# Side-chain swaps in an antibody Fv modelled against holo-[acyl-carrier-protein] synthase

One helical glutamate stood out on the surface of the target, bacterial holo-[acyl-carrier-protein] synthase, because both chains of the starting antibody Fv converged on it. All structures and binding outcomes described here were computed, and no affinity measurement supports them.

Target sequence: MIYGTGVDIIEIKRIQNSLTKFSPRFEEKVFTDNEIRYCQSQADPVKHFAARFAVKEAVSKSLGTGISKEVGLKDIEVVNQDSGKPLVVMNGQGKKLFEKLNLKCIHISISHDKHYAIAQAIAEQ

Starting Fv: VH: EVQLVQSGAEVKKPGSSVKVSCKASGGTFRSQTISWVRQAPGQGLEWMGVIGPGYGLINYAQKFQGRVTITADESTSTAYMELSSLRSEDTAVYYCARHLRVPTTIVYWGQGTLVTVSS VL: NFMLTQPHSVSESPGKTVTISCTRSSGSIDDDYVQWYQQRPGSAPTTVIYENKKRPSGVPDRFSGSIDSSSNSASLTISGLKTEDEADYYCQSWDYSDMVVVFGGGTKLTVL

Backbone model:
């Protein structure tokens, strides 16, 4: 059963500006250490950071909360499989909410062009 | 393992230009951020500028604006610093240095390149 | 547009402890990470502390970094001084408003 859905679109330039002008505060508040390490190893780090930001927003919307004290930005972790497929892992307070709602998984899909990244999330019960 | 290997020492005349190379190994070059730092004889470290190709980052210290050009060639994993209109006070050791975290944390240093500007 | 001010020189005897200060002129020392570099004569700098207090692999634990918000400063502390520690030491931070790297003026450590 679908518990909820969420979508978010983000301008890649906004993330580029944050990463170059407000480092390290921006990325340390938004991303896990694993996410930062992964994105910084990629040829186009800004695109990967933007995609993760969009995922975090989309996932929070799919739970009905938005980013809140129940689910923070770092509670929603994007992990890439060896194939490159992105998956969501819920940590901290976000994990408690995931378990409370009896969710099976949160499905995500990501797309981007030159200027924007978009993420969709489907929370499955 | 990160390694930065710079081109050899150069002797230049006033008014000419110098282009120093910095070959980076270890990891994906496009995601690396490289600063250029110089040190005149008996003096401290002086930051010249930074390039981060994957971040669209190019910035120069105000003192060098208009004289310095920093570029990167992904195909050879090499960063370049070119300083024009050389003067005797530009005599220094020029270092490339790699950031661990964009743009704040310089951690890895090249061996340095001595540039001597004399008539 | 801030400056990082270090003492010009410090000296201490082998086996003793020395602290090198790095004072930020404006804004907060807490705003950005502080790095510390060691430079022996004729050599390139090497990193002894990054991100305020972290040591790279191979740097002995007698090197430590700290931040003092009340004095708006960072410090490098070297305990159990050895003659091999005689070098120039530089602090470094980032000025996010002007997007520039800022170095301290450097401190010459003499081990007598």
């Amino acid at each position: 059963m679908i518990y909820g859905t969420g979508v978010d679109i983000i301008e890649i330039k906004r993330i580029q500006n944050s990463l170059t002008k407000f480092s390290p505060r921006f990325e340390e508040k938004v991303f896990t250490d694993n996410e930062i390490r992964y994105c910084q190893s990629q040829a186009d780090p800004v695109k990967h950071f933007a995609a993760r930001f969009a995922v975090k927003e989309a996932v929070s919307k799919s739970l009905g909360t938005g980013i809140s004290k129940e689910v923070g930005l770092k509670d929603i972790e994007v992990v890439n499989q060896d194939s490159g497929k992105p998956l969501v892992v819920m940590n901290g307070q976000g994990k408690k909410l995931f378990e409370k709602l009896n969710l099976k998984c949160i499905h995500i899909s990501i797309s981007h062009d030159k200027h924007y990244a978009i993420a969709q999330a489907i929370a499955e019960q | 393992e990160v390694q930065l290997v710079q081109s050899g020492a150069e002797v230049k005349k006033p008014g000419s230009s110098v282009k120093v190379s910095c070959k980076a190994s270890g990891g994906t070059f496009r995601s690396q951020t490289i600063s250029w730092v110089r040190q005149a004889p008996g003096q401290g470290l002086e930051w010249m500028g930074v390039i981060g190709p994957g971040y669209g980052l190019i910035n120069y210290a105000q003192k060098f604006q208009g004289r310095v050009t920093i570029t990167a060639d992904e195909s050879t994993s090499t960063a370049y610093m070119e300083l024009s209109s050389l003067r005797s006070e530009d005599t220094a050791v020029y270092y490339c240095a790699r950031h661990l975290r964009v743009p704040t944390t310089i951690v890895y240093w090249g061996q340095g390149t001595l540039v001597t500007v004399s008539s | 547009n801030f400056m990082l001010t270090q003492p010009h020189s410090v000296s201490e005897s082998p086996g003793k402890t020395v602290t090198i200060s790095c004072t930020r002129s404006s804004g907060s020392i807490d705003d950005d990470y502080v790095q510390w570099y060691q430079q022996r004569p004729g050599s390139a700098p090497t990193t002894v502390i990054y991100e305020n207090k972290k040591r790279p692999s191979g740097v002995p634990d007698r090197f430590s970094g700290s931040i003092d918000s009340s004095s708006n400063s960072a410090s490098l502390t070297i305990s159990g001084l050895k003659t091999e520690d005689e070098a120039d030491y530089y602090c470094q931070s980032w000025d996010y408003s002007d997007m520039v790297v800022v170095f301290g003026g450097g401190t010459k450590l003499t081990v007598l």

Numbering runs sequentially along each chain, without an antibody scheme. Binder residues are marked HC (heavy chain) or LC (light chain), and unmarked residues belong to the target.

The glutamate, Glu28, formed a salt bridge with HC Arg101 and a hydrogen bond with LC Tyr33. Elsewhere, CDR-H1 lay along Gln40 to Ala43, and CDR-H2 rested on Pro45 and Val46. Each design was made from, and compared with, the best one so far, called the reference.

## LC M99S

The model suggested that LC M99S raised affinity for the target. In CDR-L3, the methionine had packed against Thr20 and Lys21, whereas the serine made no lasting contact. LC Glu51 also came close to the like-charged Glu28. Neither change explained the gain, but this design became the reference.

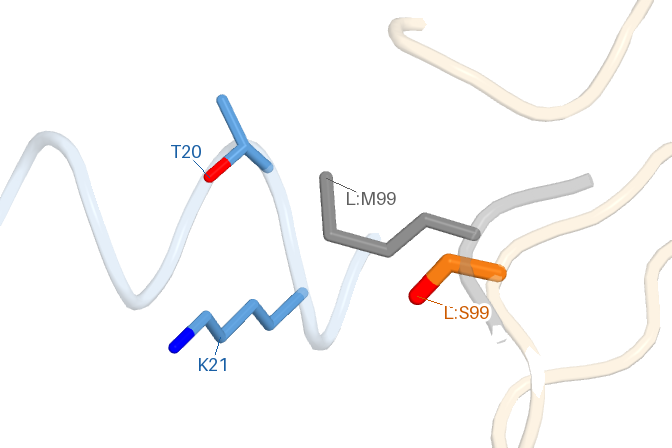
LC M99S beside Thr20 and Lys21, with the old side chain in gray, the new one in orange and target residues in blue. Throughout, dashed lines are the polar contacts of just the one model drawn; some don't hold up in repeat predictions, and the text doesn't count them.

## HC L100F and T104M

In the variant combining HC L100F and T104M, predicted recognition of the target was far poorer than in the reference. Within CDR-H3, HC Leu100 had grazed Gln40 and HC Thr104 had rested on Pro24. With both enlarged, the Fv could not be placed reliably. Crowding was a plausible cause, although neither swap could be blamed individually.

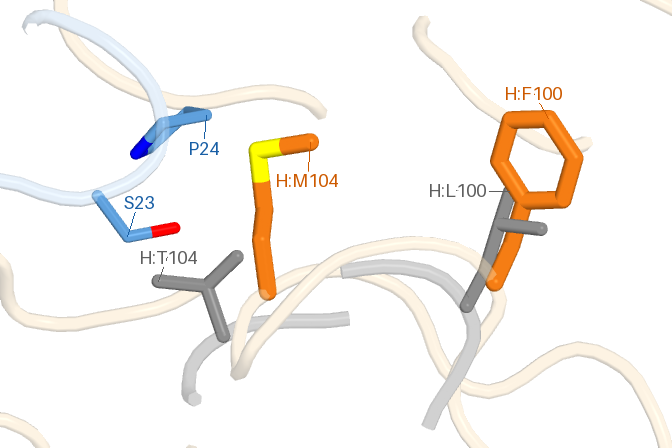
HC L100F and T104M with Ser23 and Pro24.

## HC R101Y

The computed verdict on HC R101Y was much weaker binding. The CDR-H3 arginine had both packed against Glu28 and paired with its charge, and the tyrosine variant found no dependable pose. A neutral ring cannot form a salt bridge, which probably accounted for the loss.

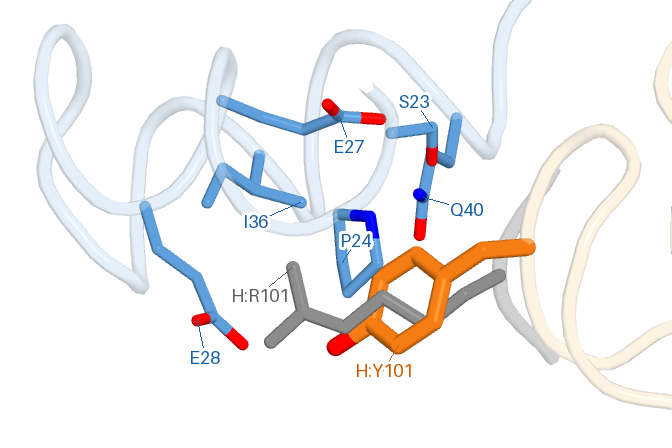
HC R101Y amid Pro24, Glu27, Glu28 and nearby target residues.

## LC Y96V

Modelling indicated that LC Y96V left affinity about where it was, so the reference stood. The CDR-L3 tyrosine had lain against Lys21, Phe22, Ser23 and Arg25 and hydrogen-bonded to the Ser23 backbone. Valine only brushed Lys21 to Ser23. A new salt bridge between HC Arg101 and the target's Asp33 may have compensated, or the ring's contacts may have been worth little.

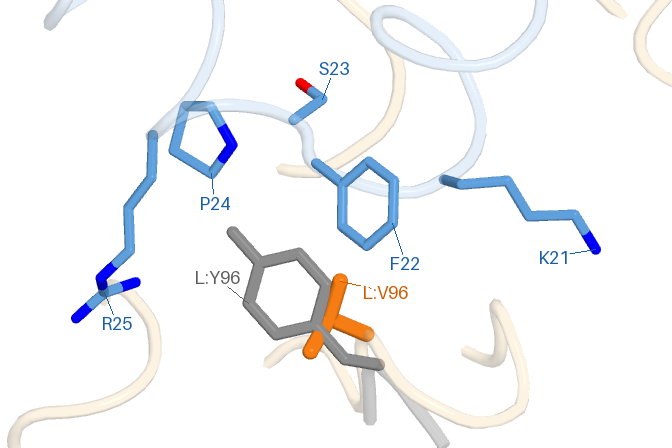
LC Y96V alongside the target stretch from Lys21 to Arg25.

## HC R30Y

With HC R30Y, recognition was predicted to be poorer than in the reference. This CDR-H1 arginine had packed against Ala43 and hydrogen-bonded to its backbone. The variant's placement was uncertain, perhaps because a rigid ring could not reach that backbone as the long, flexible arginine had.

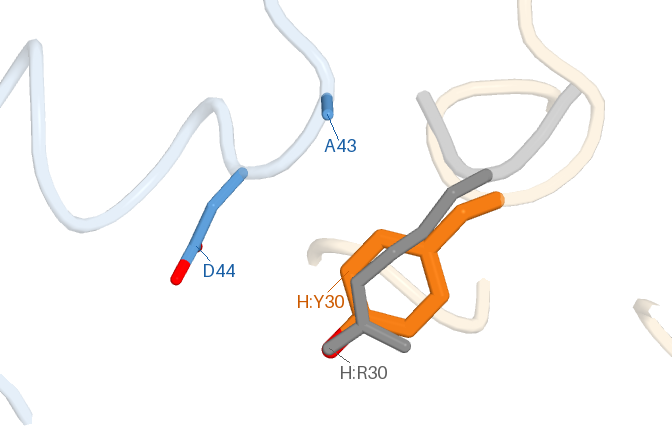
HC R30Y near Ala43 and Asp44.

## HC S31R and LC Y96P

For HC S31R together with LC Y96P, the predicted verdict was a large loss of binding. HC Ser31 had hydrogen-bonded to the Gln40 backbone and touched Pro45, while LC Tyr96 had engaged Ser23 and its neighbours. No credible complex emerged after the swaps. Arginine may have been too bulky, or proline may have distorted CDR-L3, but the effects could not be separated.

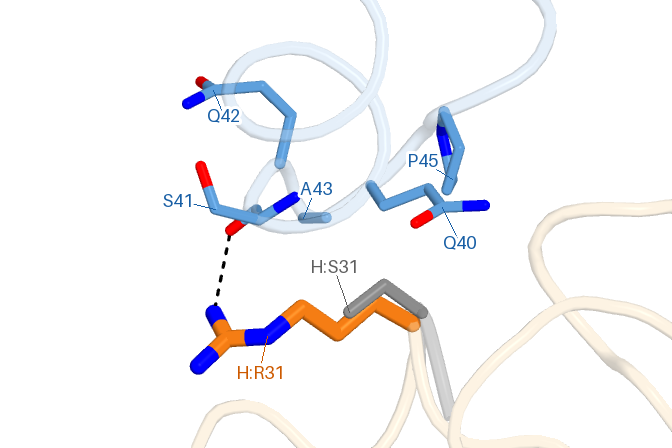
HC S31R with Gln40 to Ala43 and Pro45.

## LC D32Q

According to the model, LC D32Q left affinity higher than before. The CDR-L1 aspartate had only skimmed Ser23 and Pro24, whereas glutamine hydrogen-bonded to the Ser23 backbone. Glutamine is longer and, unlike a carboxylate, can donate a hydrogen bond, which may have outweighed the loss of a backbone hydrogen bond between LC Asp31 and Arg25. The swap was carried forward.

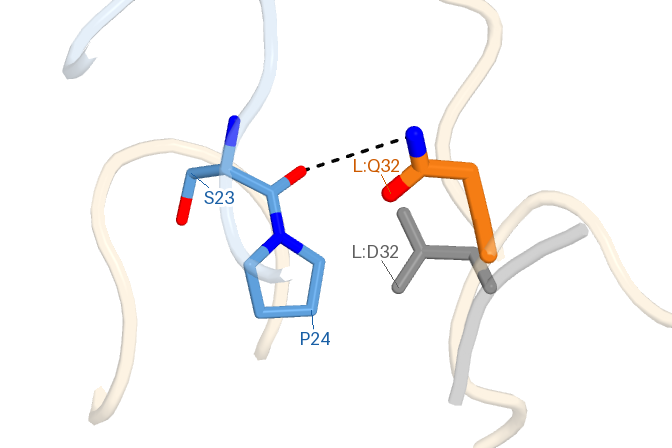
LC D32Q next to Ser23 and Pro24.

## HC T28I and S31G

In the variant carrying HC T28I and S31G, modelled recognition improved over the reference. HC Thr28 had hydrogen-bonded to the Ser41 backbone and contacted Ala43; isoleucine gave up that bond but packed against both Gln42 and Ala43. HC Gly31 lost the serine's bond to Gln40 and lay only lightly on the target.

HC Leu100 gained a backbone hydrogen bond to Gln40, while HC Tyr55 lost one to Gln16, suggesting that the heavy chain had settled differently. Neither swap could be credited alone, and both entered the reference.

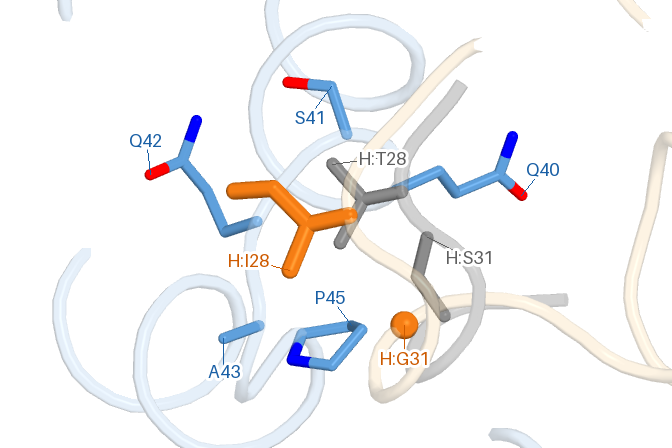
HC T28I and S31G along Gln40 to Ala43 and Pro45.

## HC I28T and V102L

The verdict computed for HC I28T with V102L was sharply worsened binding. The restored threonine kept Ala43 but lost Gln42. In CDR-H3, HC Val102 had made a backbone hydrogen bond to Ser23, and the leucine instead leaned on Leu19. Despite new contacts from HC Tyr55 and HC Thr104, HC Arg101 lost its packing on Pro24 and a salt bridge to Glu27, and HC Leu100 lost its bond to Gln40. This design alone could not apportion the cost.

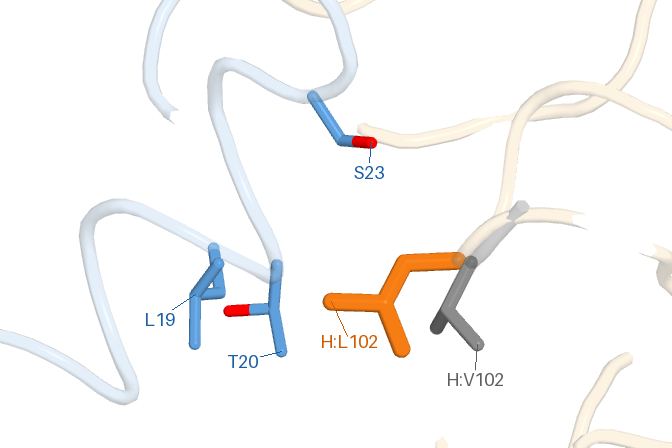
HC V102L with Leu19, Thr20 and Ser23.

## HC G31N

The model suggested that HC G31N left affinity essentially unchanged. Where glycine had made only glancing contact, asparagine hydrogen-bonded to the backbones of Gln40, Ser41 and Gln42 and packed against Gln42 and Pro45. HC Leu57 also reached Thr20, but HC Leu100 lost its bond to Gln40. That loss and the cost of desolvating an amide may have cancelled the gains. Glycine was retained.

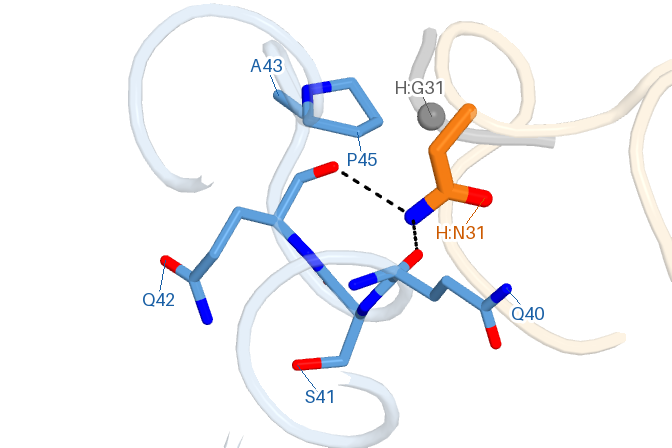
HC G31N beside Gln40 to Ala43 and Pro45.

## HC V102L

With HC V102L alone, predicted recognition was far poorer than in the reference. The backbone bond to Ser23 survived this time, yet the surrounding changes seen in the double swap recurred, including the separation of HC Arg101 from Pro24 and Glu27 and of HC Leu100 from Gln40. Leucine was therefore sufficient for a large predicted loss, possibly because it displaced a loop that the compact, β-branched valine had suited.

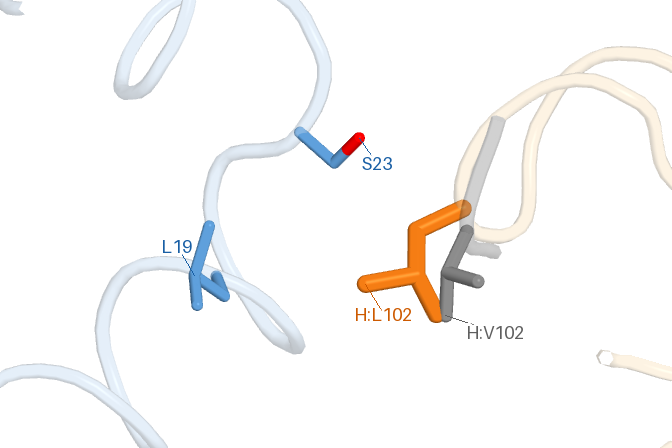
HC V102L near Leu19 and Ser23.

## HC G54R

For HC G54R, the modelled verdict was greatly weakened binding. This CDR-H2 glycine had sat just within reach of Ala43, Asp44, Pro45 and Val46, and the arginine variant could not be positioned with confidence. There was probably too little room for a long side chain, even with the oppositely charged Asp44 nearby.

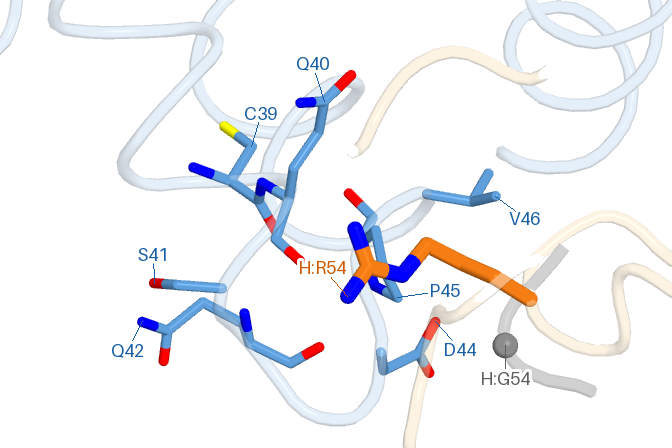
HC G54R laid onto the reference pose, with Cys39 to Gln42 and Asp44 to Val46.

## HC Y55N

Modelling indicated that HC Y55N left affinity far lower than before. The CDR-H2 tyrosine had covered Pro45 and Val46, and no trustworthy pose remained without it. A small, polar asparagine was presumably a poor substitute for an aromatic ring on this nonpolar patch.

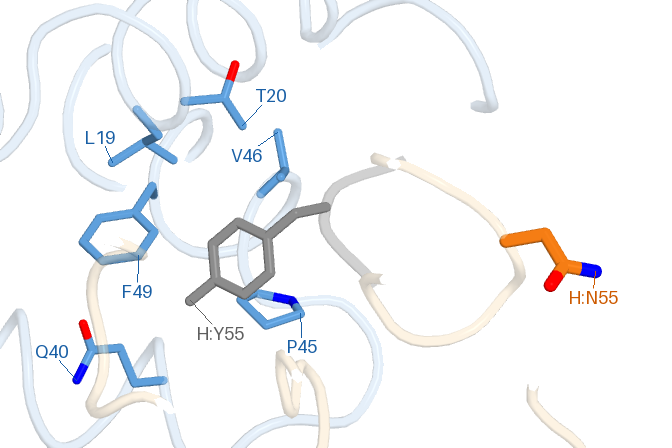
HC Y55N superimposed on the reference pose, with Leu19, Pro45, Val46, Phe49 and neighbouring target residues.

## LC Y96S

In the LC Y96S variant, computed recognition improved over the reference. By this stage the tyrosine only grazed Lys21, and serine did the same, so the contacts did not explain the result. A small polar residue may simply have suited a position that had become peripheral. The swap was kept.

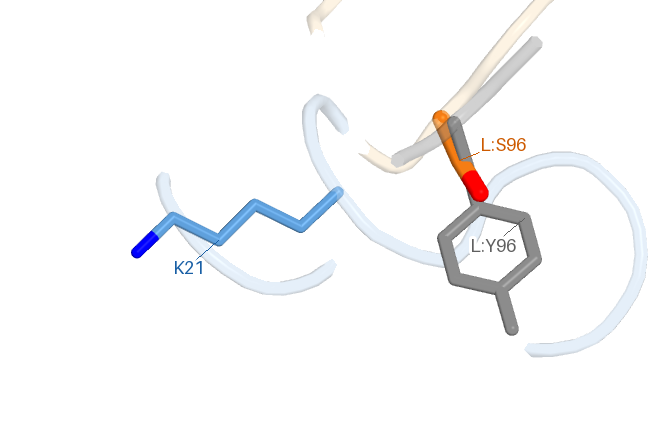
LC Y96S near Lys21.

## LC Q32E

The predicted verdict on LC Q32E was a steep fall in binding. Glutamate lost the hydrogen bond to the Ser23 backbone and, like the original aspartate, merely skimmed Ser23 and Pro24. HC Arg101 also slipped off Pro24, although HC Tyr55 gained contacts with Gln16 and Leu19. Since glutamate matches glutamine in length, the neutral, hydrogen-donating amide appeared to matter more than reach alone.

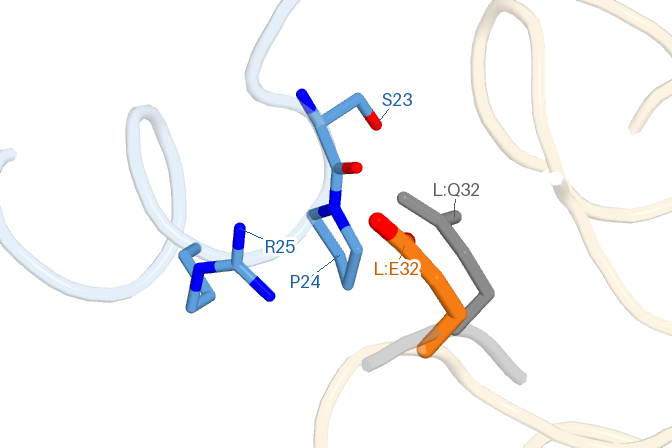
LC Q32E with Ser23, Pro24 and Arg25.

## The resulting Fv and the preferences of the site

The best design combined HC T28I and S31G with LC D32Q, Y96S and M99S. It had a confidently modelled interface and was predicted to bind far better than the starting Fv.

Final Fv: VH: EVQLVQSGAEVKKPGSSVKVSCKASGGIFRGQTISWVRQAPGQGLEWMGVIGPGYGLINYAQKFQGRVTITADESTSTAYMELSSLRSEDTAVYYCARHLRVPTTIVYWGQGTLVTVSS VL: NFMLTQPHSVSESPGKTVTISCTRSSGSIDDQYVQWYQQRPGSAPTTVIYENKKRPSGVPDRFSGSIDSSSNSASLTISGLKTEDEADYYCQSWDSSDSVVVFGGGTKLTVL

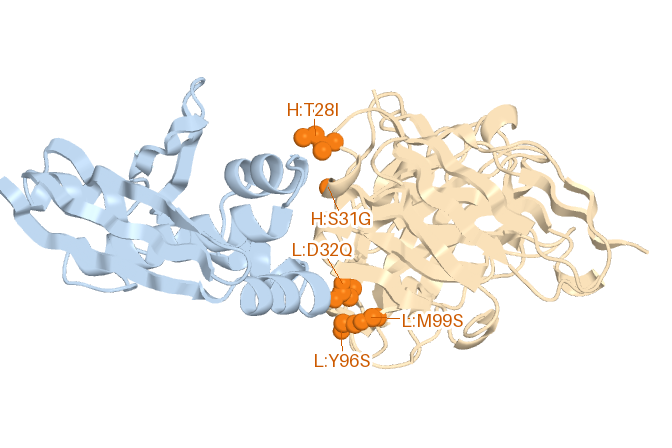
The whole final complex, with the target in pale blue, the binder in pale orange and side chains that differ from the start as orange spheres.

Along the target segment from Ser23 to Glu28, the predictions favored complementary charge and hydrogen bonds to Ser23. This meant arginine at HC 101 to pair with Glu27 and Glu28, a compact valine at HC 102, and glutamine in preference to an acid at LC 32. LC Tyr33 also bonded to Glu28, although it was never varied.

From Gln40 to Val46, they favored a close fit, with an aromatic ring at HC 55 over Pro45 and Val46, arginine at HC 30 against Ala43, and glycine at HC 54. Isoleucine at HC 28 was favored jointly with glycine at HC 31, where asparagine served about equally well. At LC 96 and LC 99, serines were preferred despite making little contact.

The predictions argued against added bulk at HC 54 or HC 102, enlarging HC 100 and HC 104 together, and combining arginine at HC 31 with proline at LC 96. Extra contacts alone did not ensure higher predicted affinity, particularly when CDR-H3 lost its own in exchange.